# Side-chain changes in a minibinder against a Rhizobium PAS domain-containing protein

The target is a PAS domain-containing protein from Rhizobium.

Target sequence: MTDPAFDTLKRLRFPLLLVSNEGLIVFASDAAQRVLLGIEIVSMPISCFVFDWERIRPVRKEPAIVDAEIFGRDGEYLAVKAVVFQLRSGGRWLSGLAIGNVDEPVQALR

Starting binder sequence: QIYYFDKNIDFDKVDELGYSKEDKIKLVFLQYFTELSANSDDSPPEIIEKALKKTIKEYPNLRSLLLPPQ

This is the structural model for those sequences.
Amino acid sequence: MTDPAFDTLKRLRFPLLLVSNEGLIVFASDAAQRVLLGIEIVSMPISCFVFDWERIRPVRKEPAIVDAEIFGRDGEYLAVKAVVFQLRSGGRWLSGLAIGNVDEPVQALR
Amino acid sequence: QIYYFDKNIDFDKVDELGYSKEDKIKLVFLQYFTELSANSDDSPPEIIEKALKKTIKEYPNLRSLLLPPQ
Repeated sequence: MTDPAFDTLKRLRFPLLLVSNEGLIVFASDAAQRVLLGIEIVSMPISCFVFDWERIRPVRKEPAIVDAEIFGRDGEYLAVKAVVFQLRSGGRWLSGLAIGNVDEPVQALR
Repeated sequence: QIYYFDKNIDFDKVDELGYSKEDKIKLVFLQYFTELSANSDDSPPEIIEKALKKTIKEYPNLRSLLLPPQ
């Protein structure tokens, strides 16, 4: 049985992730799966794909543009702009991450 | 650097942050989506449809950046 709401979100043409309070990916748009590892990533920890998730996770009701580092399918962290936001669904809070621009591989972590 | 925004997005600031013209429509959609989610008892499908409708009404020539072709 499929949830119709997530069918619509899955087809979005930009990378979108929803993350549980426990830090597990509960939704990934098709674009998000292609950018990260090109495999099913739902149920995996967000920390596998986003460097230092606790630093960037949403802490306010307002959405925010942040600088983030994601682990891309080429095996390198990429510096990106992202939007983080909060969503209330089914009586629980989820964190949203929409991945925007990809600038360059993150070499400066050294 | 963190830029918090609500319904009053400052597009000059967004340009400074390096977002492309095409990426700005995604910000508009996400703004509507989160605003509706915070202020409504609608189900997620209704919220998504309302946010898409509002975004596409403002930028009809950019629909293809959010959704696949019909």

All structures and binding effects described here are computed predictions that only experiments could confirm.

## Round 1: F5R

If F5R is applied to the binder, predicted binding goes down. Binder F5 lies in a loop, forms a backbone hydrogen bond with target P63 and rests against P63, A64, I65 and V83. The variant cannot be placed reliably, perhaps because this nonpolar patch offers arginine no partner for its charge. The starting design remains the reference, the design against which the next change is judged.

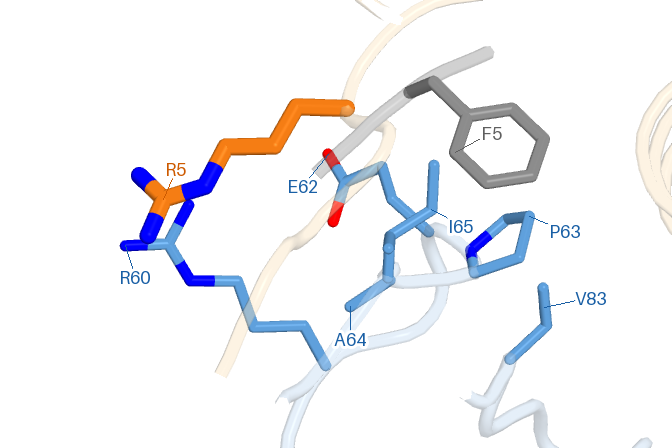
F5R laid onto the earlier pose, with the old side chain in gray, the new one in orange and target residues, including P63, I65 and V83, in blue. Only one of the repeated predictions is pictured each time, with dashes for its possible hydrogen bonds; the text counts only contacts that most of the models share.

## Round 2: F5Y

The same position receives a different change, F5Y, and the predicted outcome is a large improvement in binding. Tyrosine keeps the backbone hydrogen bond to target P63 and the contacts with P63 and I65, while giving up A64 and V83. An aromatic ring appears to suit the site, though the contacts do not explain the advantage of the added hydroxyl. F5Y enters the reference.

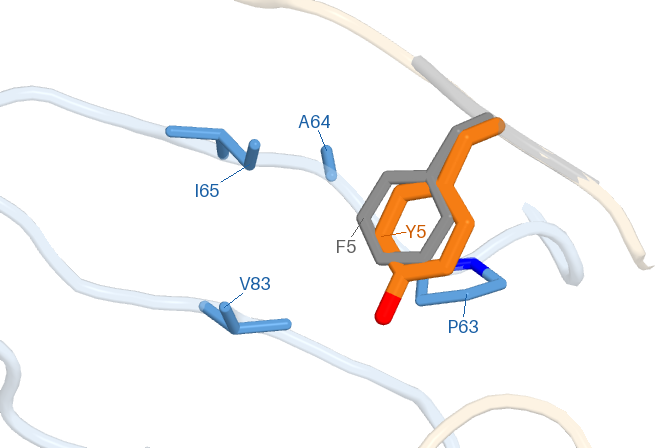
F5Y beside target P63, A64, I65 and V83.

## Round 3: Q31R/L66F

The prediction for Q31R/L66F places it far below the reference. Beforehand, Q31 in the binder's second helix only grazes target P63, while loop residue L66 lies against target F14 and forms a backbone hydrogen bond with R13. The variant has no dependable bound structure, and the effects of added charge and added bulk cannot be separated. Neither change is kept.

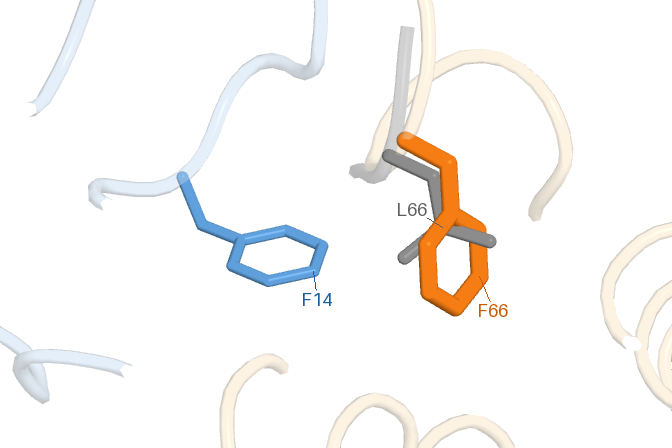
L66F beside target F14.

## Round 4: P45E

Modeling suggests that, upon P45E, the binder loses much of its affinity. P45, in the binder's third helix, has no lasting contact with the target in this reference, and the variant's placement is uncertain. The contacts therefore leave the loss unexplained. Proline stays.

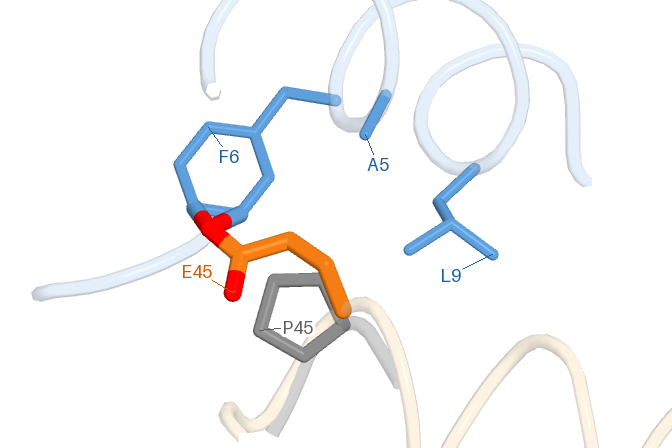
P45E near target A5, F6 and L9.

## Round 5: Y4F

With Y4F applied, predicted binding falls sharply. Binder loop residue Y4 lies against target R60, E62 and A64. Phenylalanine lacks only the hydroxyl, which may suit the charged surroundings, but no hydrogen bond from Y4 is seen and the variant gives no trustworthy complex for comparison. Y4 is retained.

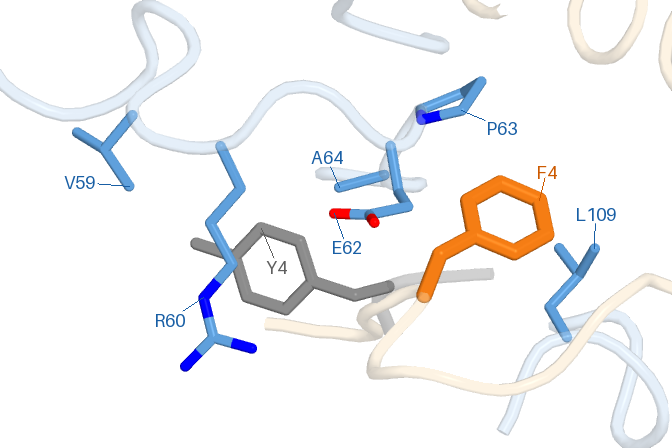
Y4F among target residues including R60, E62 and A64.

## Round 6: S37V

The change S37V brings a steep decline in computed binding. From the binder's second helix, S37 forms a hydrogen bond to the backbone of target R88. Valine has no hydroxyl to offer and touches target L87 instead. The nonpolar contact seems a poor exchange for the hydrogen bond, and the reference keeps serine.

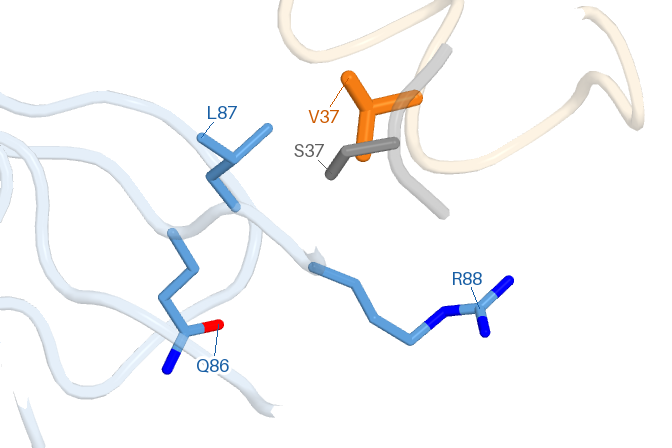
S37V beside target Q86, L87 and R88.

## Round 7: Y3M

Y3M ranks far below the reference in predicted binding. Binder loop residue Y3 pairs its backbone with that of target I65 and also leans against this residue. Methionine could make the same backbone bond, yet no clear binding mode emerges, so the ring may steady this segment better than a flexible chain can. The change is dropped.

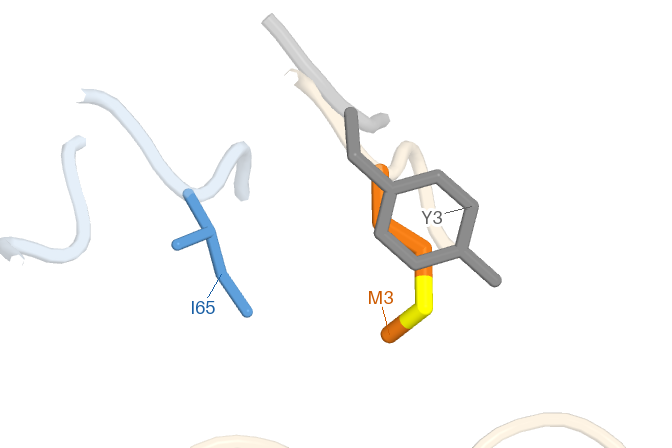
Y3M beside target I65.

## Round 8: D23F

Upon D23F, the modeled binder suffers a large loss of affinity. D23, in its second helix, makes only glancing contact with target N101. A bulky ring might crowd the interface, or the negative charge might matter, but without a reliable structure of the variant both remain conjecture. D23 stays.

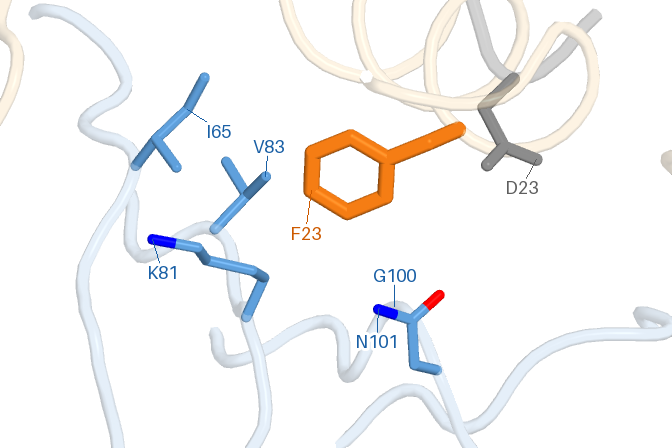
D23F near target I65, K81, V83, G100 and N101.

## Round 9: F33I

If F33I is applied to this reference, binding is expected to go down. F33, in the binder's second helix, meets target F85 and L87, whereas isoleucine reaches only F85. Elsewhere, binder T34, D42 and P44 gain contacts with target P63, S89 and L94, respectively. However, binder Y4 loses target E62, and binder Y5 and L17 lose target I65. The losses apparently outweigh the gains in this setting, and the reference is unchanged.

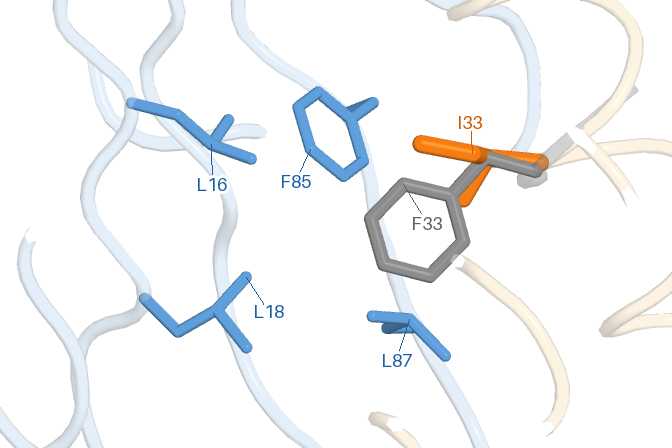
F33I beside target L16, L18, F85 and L87.

## Round 10: L65P

The binder receives L65P, and the outcome is a large decline in predicted binding. Loop residue L65 merely brushes target R13 and F14, but its neighbors S64 and L66 both form hydrogen bonds with target R13 in the starting design. Proline restricts the backbone and may bend this loop away from its partner, although the variant's position is too uncertain to tell. Leucine is kept.

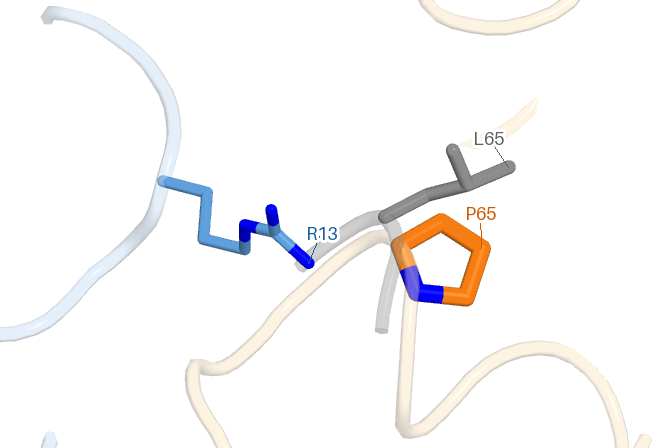
L65P beside target R13.

## Round 11: L30G

Evaluation of L30G places it above the reference in predicted binding. L30, in the binder's second helix, sits against target V83 and F85, while glycine only skims P63 and F85. Nearby, binder D23 now reaches target K81, binder K26 meets target V83, and binder L27 meets target P63. Binder Y5 and L17 lose contact with target I65.

Glycine usually destabilizes a helix, but removing the side chain here may let this one settle more favorably against the target. L30G joins F5Y in the reference.

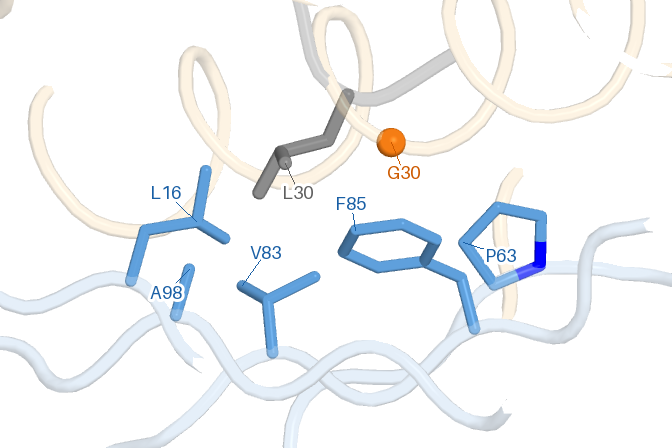
L30G facing target L16, P63, V83, F85 and A98.

## Round 12: P45E

Modeling suggests that, upon P45E, the current reference roughly retains its affinity. Binder P45 lightly touches target A5 and F27, and glutamate lies against target F6 and F27 with no evident net benefit. Only L30G distinguishes this background from that of round 4, so tolerance at position 45 appears to depend on a residue in another helix. P45E is not adopted.

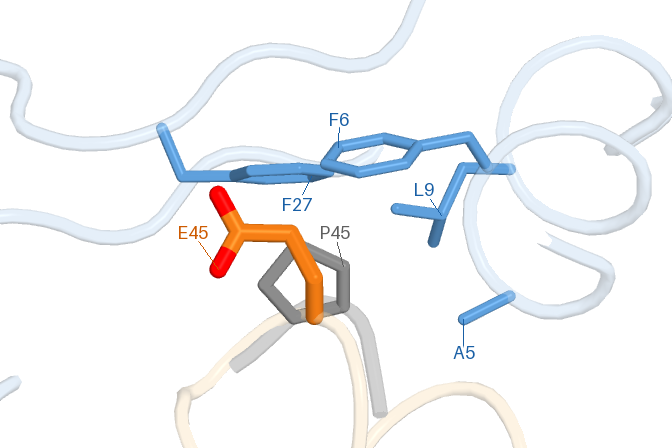
P45E near target A5, F6, L9 and F27.

## Round 13: F33I

When F33I is applied to the binder carrying G30, predicted binding goes up. Here phenylalanine contacts target L18, F85 and L87. Isoleucine gives up L18 but holds both F85 and L87, whereas in round 9 it holds F85 alone. Binder S37 also gains packing against target R88, while binder F29 loses target L16.

The space freed at position 30 plausibly brings the shorter side chain within reach of its partners, showing why a rejected change can deserve another test once its surroundings alter. F33I is carried forward.

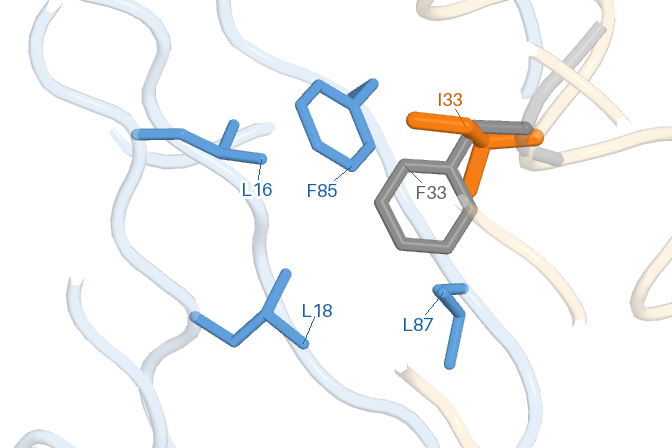
F33I with target L16, L18, F85 and L87.

## Round 14: L66Y/P69A

Two loop changes are made together, L66Y/P69A, and computed binding declines. Like leucine, binder Y66 bonds to the backbone of target R13 and rests on F14. Neither residue at binder position 69 engages the target consistently. Farther away, binder T34 shifts its hydrogen bond from the backbone of target Q86 to that of K61, and binder L67 loses target L12. Binder P44 and P45 gain target L94 and A5, respectively. The decline cannot be assigned to either change alone, and both are set aside.

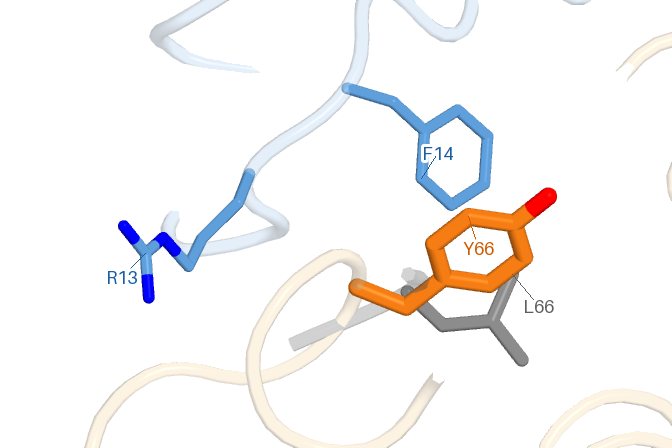
L66Y beside target R13 and F14.

## Round 15: K24L/A38E

The calculation puts K24L/A38E above the reference. Both positions lie in the binder's second helix, and residue 24 has only marginal contact with target I65 before and after. A38 has no stable partner, whereas E38 lies against target K61 and W93 and forms a salt bridge with K61. Binder I48 also gains contact with target L87. The charge pair is a plausible contributor, but neither change is tested alone. Both enter the reference.

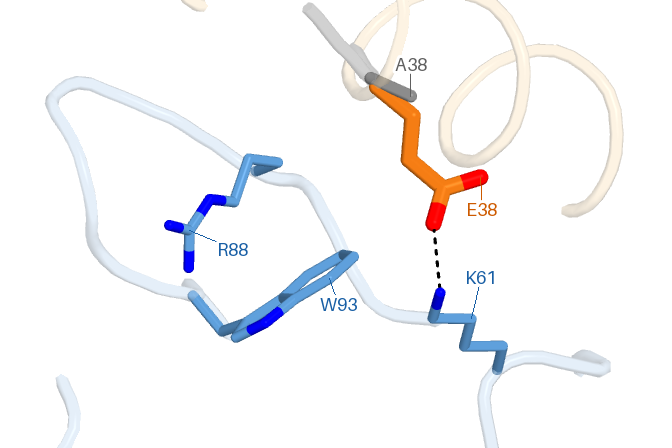
A38E near target K61, R88 and W93.

## Round 16: E38D

Upon E38D, the binder is predicted to keep about the same affinity. The shorter aspartate preserves the salt bridge with target K61 but loses the packing against K61 and W93, while binder P44 gains contact with target L94. This suggests that charge matters more here than side-chain length. The reference keeps E38.

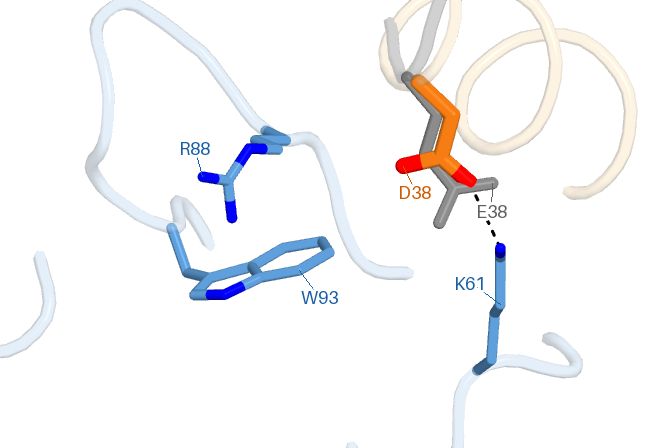
E38D near target K61, R88 and W93.

## The resulting design: F5Y/K24L/L30G/F33I/A38E

The best design overall is the reference from round 15. It ranks far above the start in predicted binding, and its interface is modeled with confidence.

Final binder sequence: QIYYYDKNIDFDKVDELGYSKEDLIKLVFGQYITELSENSDDSPPEIIEKALKKTIKEYPNLRSLLLPPQ

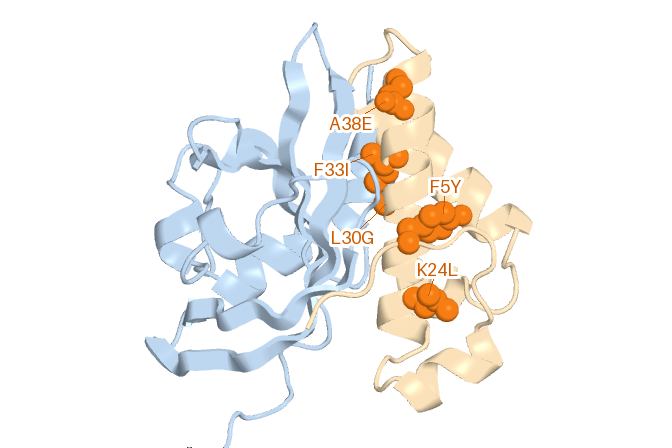
The whole final complex, with the target in pale blue, the binder in pale orange and the side chains that differ from the start as orange spheres.

## What the target asks of a binder

The predictions favor a binder whose terminal loops both pair with the target's backbone. At one end, binder Y3 and Y5 bond to target I65 and P63, and tyrosine is preferred over the alternatives tried at positions 3, 4 and 5. At the other, binder L66 bonds to target R13 and covers F14.

Between these anchors, the predictions favor a second helix with glycine at 30 and, given that glycine, isoleucine at 33 against target F85 and L87. They also favor serine at 37 for its hydrogen bond to the backbone of target R88. Either acidic residue serves at 38, opposite target K61, with leucine present at binder position 24. In the third helix, binder I48 meets target L9, L16, L18 and L87, though no round tests it.

The changes to avoid, by these predictions, are methionine at binder position 3, loss of the hydroxyl at 4 or 37, arginine at 5, phenylalanine at 23 and proline at 65. Aromatic residues at 66 are suspect, but are tried only alongside other changes. Isoleucine at 33 and glutamate at 45 are both disfavored while leucine occupies position 30.